# A nanobody at the tyrosine loop of a translation initiation factor

The target's only tyrosine lies in a loop near its C-terminus, between a glycine and a proline. Its ring offers a flat surface for packing, and its hydroxyl can form hydrogen bonds. The protein is a translation initiation factor from an Elusimicrobiota bacterium, possibly a single domain of it, and the binder is a nanobody. All structures and outcomes here are computed predictions, not measurements.

Target sequence: MEKPAHPPVVVRLERTGRGGKTVTCVEGVRAPPEGLAALLKTLKTRLGAGGVLEKGALVIQGDQRERLCALLPTLGYPAKRGN

Starting nanobody: EVQLVESGGGLVQPGGSLRLSCAASGRSISEYSMAWFRQAPGQEREFVAGILQGNGRTLYADSVRGRFTNSRDNSKNTLYLQMNSLRAEDTAVYYCAAAPFNPAGGVFSPSELSYWGQGTLVTVSS

Predicted complex (target, then binder):
Amino acid sequence: MEKPAHPPVVVRLERTGRGGKTVTCVEGVRAPPEGLAALLKTLKTRLGAGGVLEKGALVIQGDQRERLCALLPTLGYPAKRGN
Amino acid sequence: EVQLVESGGGLVQPGGSLRLSCAASGRSISEYSMAWFRQAPGQEREFVAGILQGNGRTLYADSVRGRFTNSRDNSKNTLYLQMNSLRAEDTAVYYCAAAPFNPAGGVFSPSELSYWGQGTLVTVSS
């Protein structure tokens, strides 16, 4: 296996208090803005969930940690849980 | 925007070797999936070798597997193609190309590559 170009991306659950939404953040993807946008679109489609880009991180609605840790490596991005 | 400039082409005898370089500027090559394509006169562009962003997996066309080695040196921001055991049918203009994402389905297509170099000519002849 070839040596990875950068460290694994980090998949982290975030909660925004009692009435806030649960989101999963994908951090550390090294790509130009158009590449991040393309990846976000793919993840939203594959997960059936909403999402946005926030300053270089992909933010997906819901707790998607297990699904993202399974999906991201198949797209070429080694991944690990941040929590 | 990434800019790509190929070099290292030339005339070589069958069985010989050449190393092509693709120097990148503007952004780091580690941010892109990258590939070499080639085009012989009257033919469509043909995938030769690729390397994915993220895991860095290398891919090769069957016609070059075992003879060509694709590699990158992030410190020099340069992609290399080492071509060994060259044959007349390897004669073509070789292009370096990049995309800001990894190819769908694990196959590089010219339509998925957003940035292209000018090409460097490789001629394999007696």
């Amino acid at each position: 296996m070839e040596k990875p170009a950068h460290p694994p991306v980090v998949v982290r659950l975030e909660r925004t208090g009692r009435g806030g939404k649960t989101v999963t953040c994908v951090e550390g993807v090294r790509a130009p803005p158009e590449g991040l946008a393309a990846l976000l679109k793919t993840l939203k489609t594959r997960l059936g969930a909403g999402g946005v880009l926030e300053k270089g991180a992909l933010v997906i609605q819901g707790d998607q940690r297990e699904r993202l840790c399974a999906l991201l490596p198949t797209l070429g991005y080694p991944a690990k849980r941040g929590n | 925007e990434v800019q790509l400039v190929e070099s290292g082409g030339g005339l070589v005898q069958p069985g010989g070797s050449l190393r092509l370089s693709c120097a990148a500027s503007g952004r780091s090559i580690s941010e892109y999936s990258m590939a070499w394509f080639r085009q012989a006169p009257g033919q469509e562009r043909e995938f030769v070798a690729g390397i994915l962003q993220g895991n860095g997996r290398t891919l090769y066309a069957d016609s070059v597997r075992g003879r060509f080695t694709n590699s990158r040196d992030n410190s020099k921001n340069t992609l290399y193609l080492q071509m060994n055991s060259l044959r007349a049918e390897d004669t073509a203009v070789y292009y370096c190309a990049a995309a800001p994402f990894n190819p769908a389905g694990g196959v590089f297509s010219p339509s998925e590559l957003s940035y292209w170099g000018q090409g460097t000519l490789v001629t394999v002849s007696s």

Numbering is sequential along each chain and follows no antibody scheme. Initially, the binder's CDR1 lies against the target's Arg30–Pro32 loop, CDR2 meets the N-terminal segment and the loop around Tyr77, and CDR3 reaches helical residues Glu34, Ala38 and Leu75. Each candidate carries substitutions made in the parent, the best design so far.

## G54A + N102Q

The binder's Gly54, in CDR2, forms a backbone hydrogen bond with target Ala5, and Asn102, in CDR3, bonds to the backbone of target Leu75. Applied to this binder, G54A + N102Q is predicted to be strongly detrimental to binding. No reliable pose emerges. Alanine may restrict a turn that needs glycine, or the longer glutamine may misplace its amide.

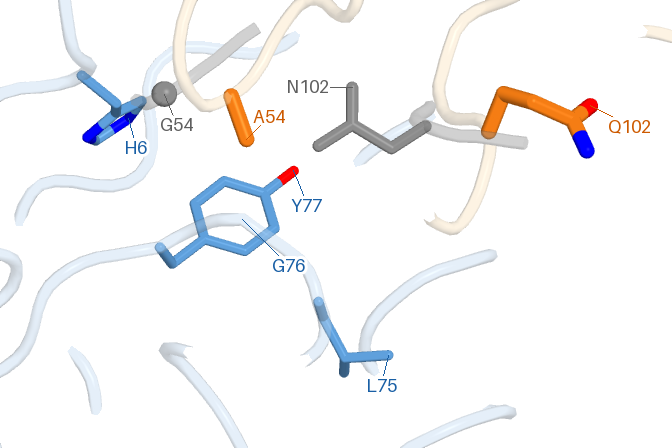
G54A + N102Q near target His6, Leu75, Gly76 and Tyr77, with old side chains gray, new ones orange and target residues blue. The close-ups each come from a single predicted structure, whose polar contacts are dashed; a bond that most other predictions lack is treated as absent in the text.

## E31D + R57S

In CDR1, the binder's Glu31 packs against target Ala31, while Arg57 in CDR2 only grazes target Glu2. With E31D + R57S applied, binding is presumably much reduced. The model cannot place the candidate with confidence. Aspartate keeps the charge but offers less carbon for packing, and serine may give up a weak attraction to Glu2.

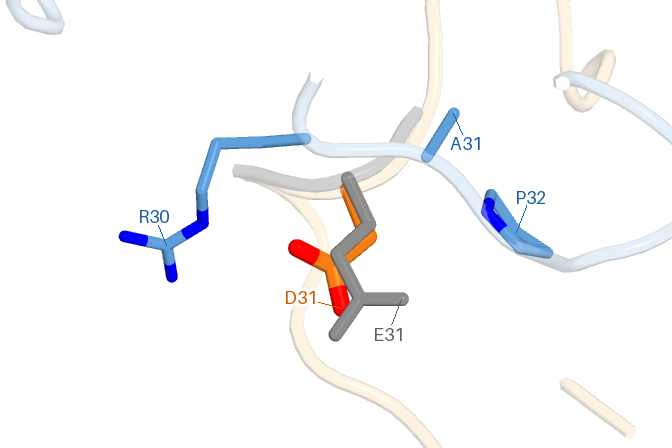
E31D beside target Arg30, Ala31 and Pro32.

## Y32F + N55S

The binder's Tyr32 rests on target Pro32. Its Asn55, in CDR2, packs against target Gly76 and Pro78 and shares a backbone hydrogen bond with Gly76. Under Y32F + N55S, predicted affinity moves sharply downward, leaving no dependable pose. Phenylalanine retains the ring, so the lost hydroxyl or serine's smaller contact surface may be responsible.

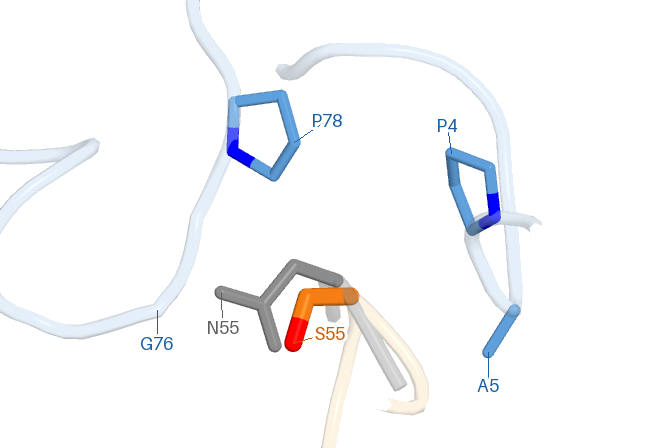
N55S laid onto the parent's pose, near target Pro4, Ala5, Gly76 and Pro78.

## R27Y + G54V

Arg27, in the binder's CDR1, lies against target Pro32, and Gly54 bonds to the backbone of target Ala5. Where R27Y + G54V is made, computed affinity falls steeply. The pose is uncertain. Branched valine could strain the CDR2 turn, although the loss of arginine's charge and flexibility may also contribute.

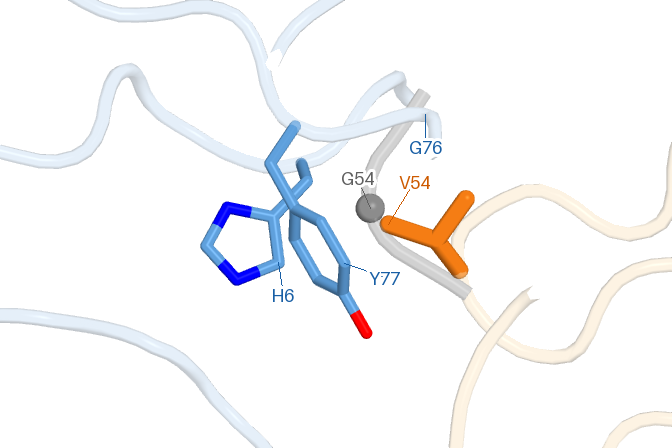
G54V near target His6, Gly76 and Tyr77.

## G54A + G56Y

Both glycines belong to the binder's CDR2: Gly54 pairs with target Ala5, and Gly56 brushes target Glu2 and Lys3. Applied to the parent, G54A + G56Y is predicted to be highly detrimental, and yields no convincing complex. Glycine allows backbone angles that other residues resist, which may explain why its replacements at position 54 fare poorly, though none is tested alone.

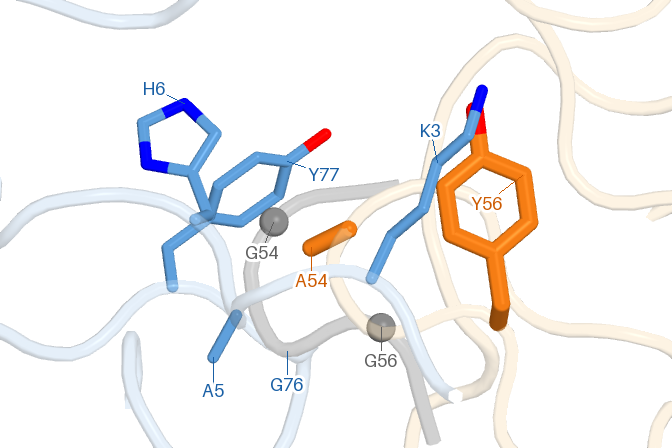
G54A + G56Y near target Lys3, Ala5, His6, Gly76 and Tyr77.

## Q53K + N55G

The binder's Gln53, in CDR2, both packs against and hydrogen-bonds to target Tyr77, while Asn55 covers target Gly76 and Pro78. With Q53K + N55G applied, binding is presumably greatly weakened. No trustworthy arrangement is found. Lysine cannot accept a hydrogen bond as glutamine can, and glycine removes a packing side chain, so both holds on the tyrosine loop may suffer.

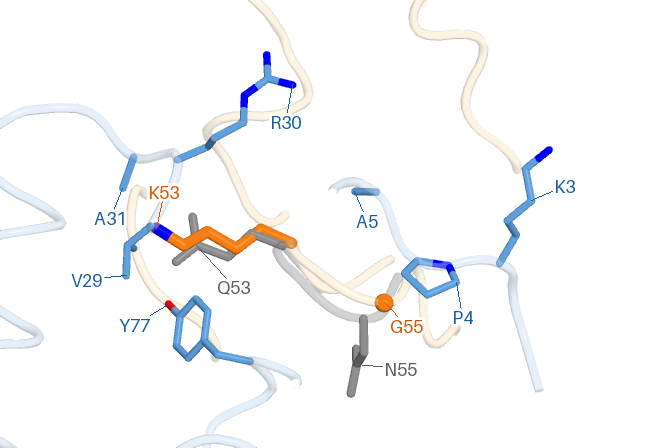
Q53K + N55G laid onto the parent's pose, near target Lys3, Ala5, Arg30, Ala31 and Tyr77.

## E31P + N55R

The binder's Glu31 touches target Ala31, and Asn55 sits against target Gly76 and Pro78. Under E31P + N55R, expected affinity moves far downward, and the binder's placement is unresolved. Proline may distort CDR1. Position 55 has now fared badly with smaller and larger residues alike, suggesting a close fit for asparagine, although a second substitution always accompanies the change.

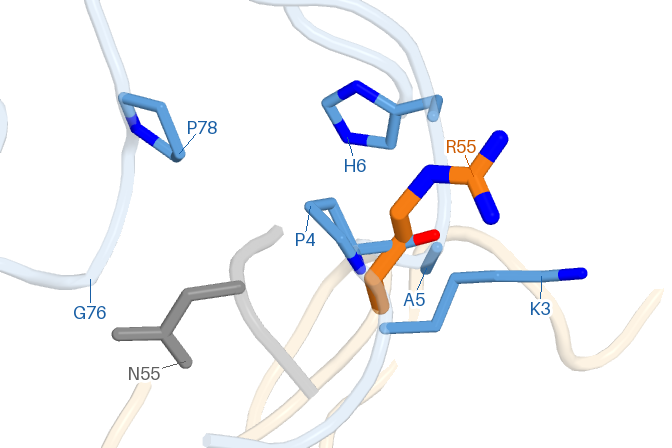
N55R laid onto the parent's pose, near target Lys3, Ala5, His6, Gly76 and Pro78.

## Q53R + P100Q

The binder's Gln53 engages target Tyr77, and Pro100, in CDR3, packs against target Pro32 and Glu34. Where Q53R + P100Q is made, predicted affinity drops heavily. No credible pose results. Arginine, like lysine, brings positive charge near target Arg30, which may be unfavorable, and glutamine puts a polar group where a nonpolar ring sat.

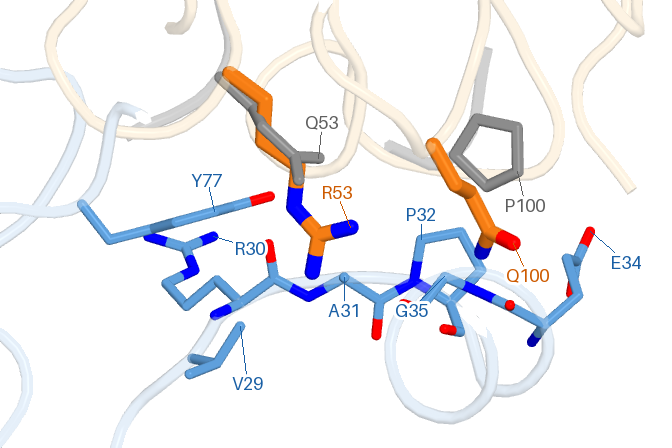
Q53R + P100Q laid onto the parent's pose, near target Arg30, Pro32, Glu34, Gly35 and Tyr77.

## E31F + P100F

The binder's Glu31 contacts only target Ala31, while Pro100 lies on target Pro32 and Glu34. Applied to this binder, E31F + P100F is predicted to be strongly beneficial, and the candidate becomes the parent.

Phe31 spreads across target Arg30, Ala31 and Pro32. Phe100 packs on target Glu34, Gly35 and Ala38, and its backbone hydrogen-bonds to Tyr77. Small residues such as glycine and alanine leave surfaces that a flat ring can cover, a plausible source of the gain, though neither phenylalanine can be credited alone.

Elsewhere, the binder's Arg27 gains a salt bridge and its Glu1 a backbone hydrogen bond, both to target Glu34, and Gln53 meets target Gly76. The binder gives up Ser30's bond to Arg30, Tyr32's packing on Pro32 and Gly54's bond to Ala5.

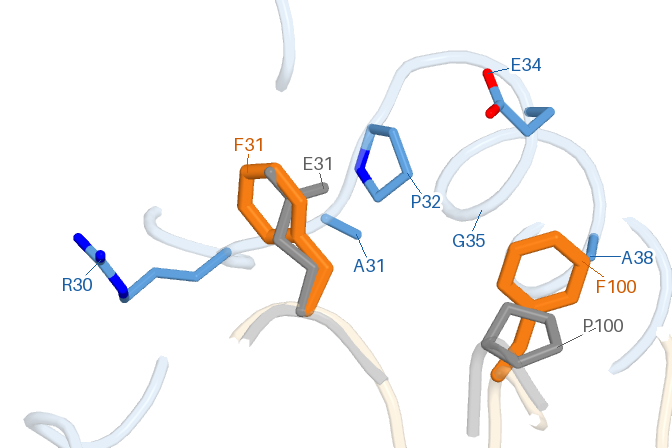
E31F + P100F, with the old binder laid onto the new pose, beside target Arg30, Ala31, Pro32, Glu34, Gly35 and Ala38.

## F31V + F101L

The binder's Phe31 covers target Arg30 to Pro32, and Phe101, in CDR3, nestles among target Ala38, Leu39, Thr42, Leu75 and Tyr77. With F31V + F101L applied, binding is presumably much reduced. The model settles on no firm pose. Both replacements remain hydrophobic, which suggests that ring size or flatness matters at one or both positions.

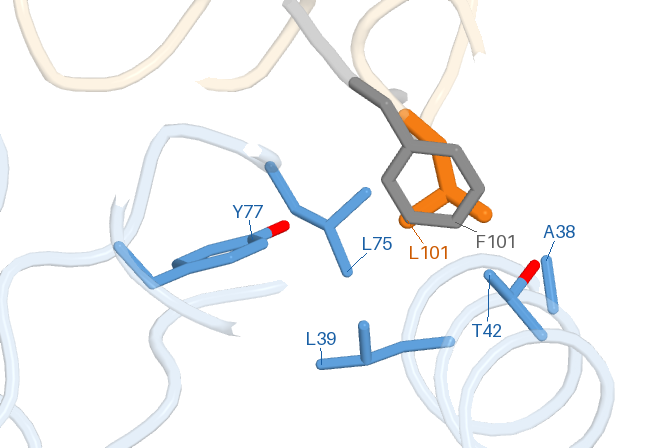
F101L among target Ala38, Leu39, Thr42, Leu75 and Tyr77.

## F31Q + Y115G

The binder's Phe31 lies along the target's Arg30 loop, whereas Tyr115, in CDR3, now has only a glancing contact with target Glu34. Under F31Q + Y115G, computed affinity moves steeply downward, with no well-defined complex. Glutamine probably covers the loop less well than a ring, and glycine may loosen the base of CDR3.

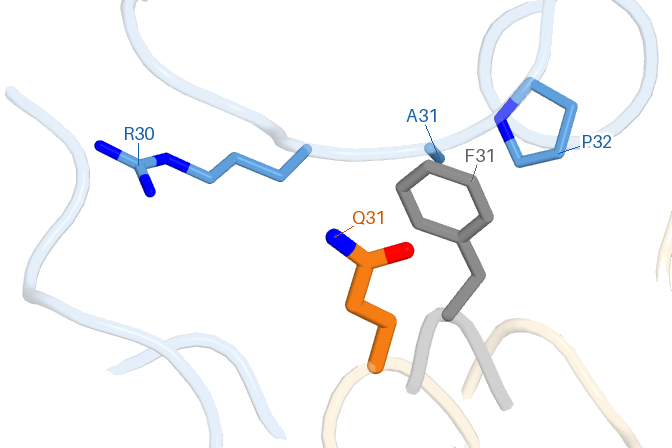
F31Q beside target Arg30, Ala31 and Pro32.

## R27A + N102V

The binder's Arg27 packs on target Pro32 and forms a salt bridge with Glu34. Its Asn102 packs on target Leu75, their backbones joined by a hydrogen bond. Where R27A + N102V is made, predicted affinity falls a long way.

The pose shifts, and neither new residue keeps a steady contact. The binder's Leu52 meets target Gly76, and Gln53 and Asn55 bond to the backbones of Leu75 and Gly76, respectively. Meanwhile, Glu1 loses target Glu34, Phe31 loses Ala31, and Gln53 leaves Gly76. Removal of the salt bridge is a plausible cause, though valine may share responsibility.

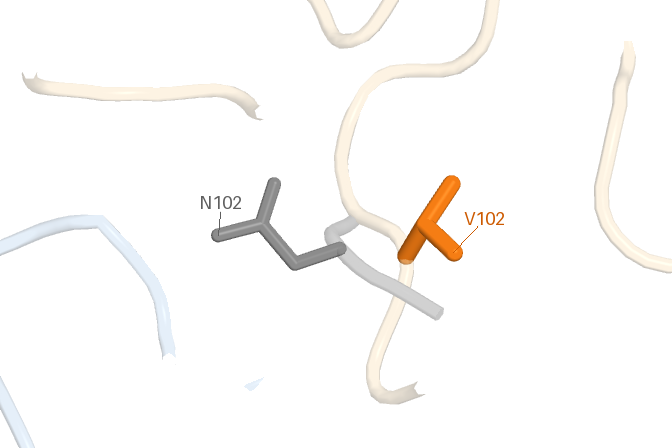
N102V, with the old binder laid onto the new pose and no target residue close enough to be drawn.

## F100V + F101I

The binder's Phe100 covers target Glu34, Gly35 and Ala38 and bonds to Tyr77, while Phe101 occupies the neighboring hydrophobic patch. Applied to the parent, F100V + F101I is predicted to be detrimental.

The binder adopts a different pose. Val100 packs on target Arg67 and bonds to it through the backbone, and Ile101 touches target Arg46, Arg67 and Leu71. Leaving the original patch suggests that Phe101 helps fix the binder's position, although both substitutions may play a part.

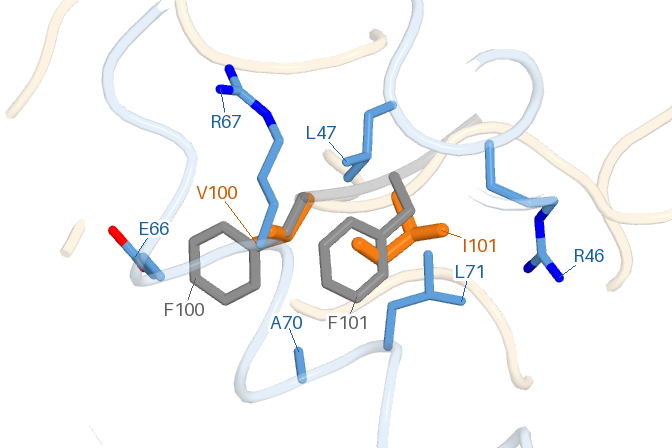
F100V + F101I, with the old binder laid onto the new pose, near target Arg46, Leu47, Glu66, Arg67 and Leu71.

## F100V + N102M

On either side of the binder's Phe101, Phe100 lies on the helix bearing target Glu34, and Asn102 holds target Leu75. With F100V + N102M applied, binding is presumably severely reduced. No pose is well supported. Valine's branching may constrain CDR3, or the long methionine may fit poorly, but there are no contacts to decide between them.

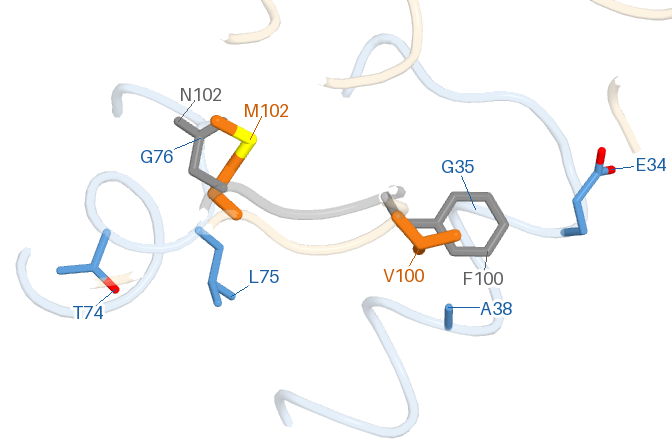
F100V + N102M laid onto the parent's pose, near target Glu34, Gly35, Ala38, Thr74, Leu75 and Gly76.

## F100A + N102I

The same binder positions change again: Phe100, packed on target Glu34, Gly35 and Ala38, and Asn102, bonded to target Leu75. Under F100A + N102I, predicted affinity moves upward, and this candidate becomes the parent.

The pose shifts. Ala100 packs on target Pro32 and Glu34, as the original proline did, while Ile102 has no lasting contact. The binder's Tyr32 regains target Pro32 as Arg27 and Phe31 leave it, and Glu1 loses its bond to Glu34. Gln53 and Asn55 bond to the backbones of target Leu75 and Gly76.

Those two bonds also appear with R27A + N102V, so they cannot alone explain the gain. Alanine may allow a shift that valine hinders while Arg27 keeps its salt bridge, but the contacts leave the cause uncertain.

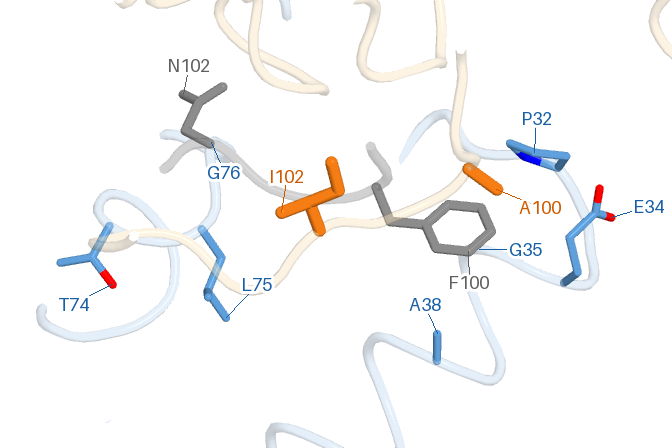
F100A + N102I near target Pro32, Glu34, Gly35, Ala38, Leu75 and Gly76.

## F31Y + A104L

The binder's Phe31 now packs on target Arg30 and Ala31, and Ala104, in CDR3, only skims target Thr74 and Leu75. Where F31Y + A104L is made, predicted affinity is roughly preserved, and the parent stays. Tyr31 keeps both contacts, while Leu104 makes no consistent one. The ring appears to do the work, with room for a hydroxyl.

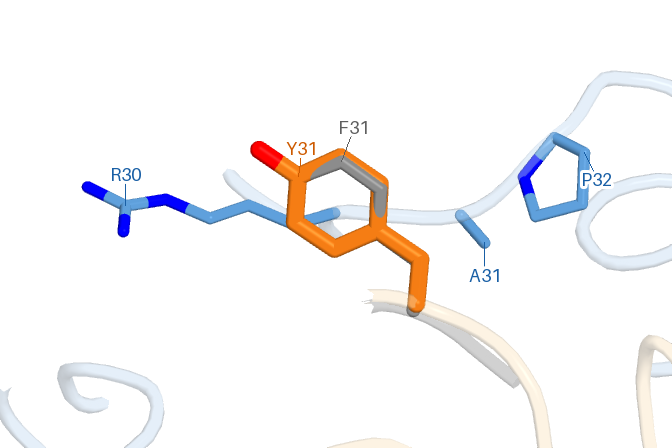
F31Y beside target Arg30, Ala31 and Pro32.

## The resulting design

The best design is the F100A + N102I candidate, which differs from the start by E31F + P100A + N102I. It is predicted to bind far better than the starting nanobody, and its modelled interface is moderately confident.

Final nanobody: EVQLVESGGGLVQPGGSLRLSCAASGRSISFYSMAWFRQAPGQEREFVAGILQGNGRTLYADSVRGRFTNSRDNSKNTLYLQMNSLRAEDTAVYYCAAAAFIPAGGVFSPSELSYWGQGTLVTVSS

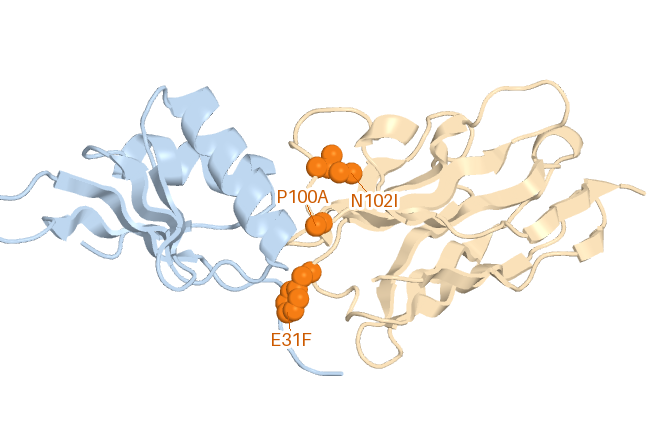
The final complex, with the target pale blue, the binder pale orange and the side chains that differ from the start as orange spheres.

## What this target wants

The predictions favor two aromatic contacts: phenylalanine at binder position 101, among target Ala38, Leu39, Thr42, Leu75 and Tyr77, and phenylalanine or tyrosine at position 31, over target Arg30 and Ala31. They also favor keeping the binder's Arg27 paired with target Glu34, and Tyr32 on target Pro32. Along the tyrosine loop, the binder's Leu52 packs on Gly76, while the neutral amides Gln53 and Asn55 cover Tyr77 and Pro78 and bond to the Leu75–Gly76 backbone.

Binder position 100 accommodates alanine or phenylalanine, depending on the pose. Isoleucine at 102 is supported only alongside Ala100 and makes no steady contact itself.

The predictions disfavor nonaromatic replacements at binder positions 31 and 101, positive charge at 53, replacement of Gly54 or Asn55, and valine at 100. Because every candidate carries two substitutions, these preferences remain inferences from pairs.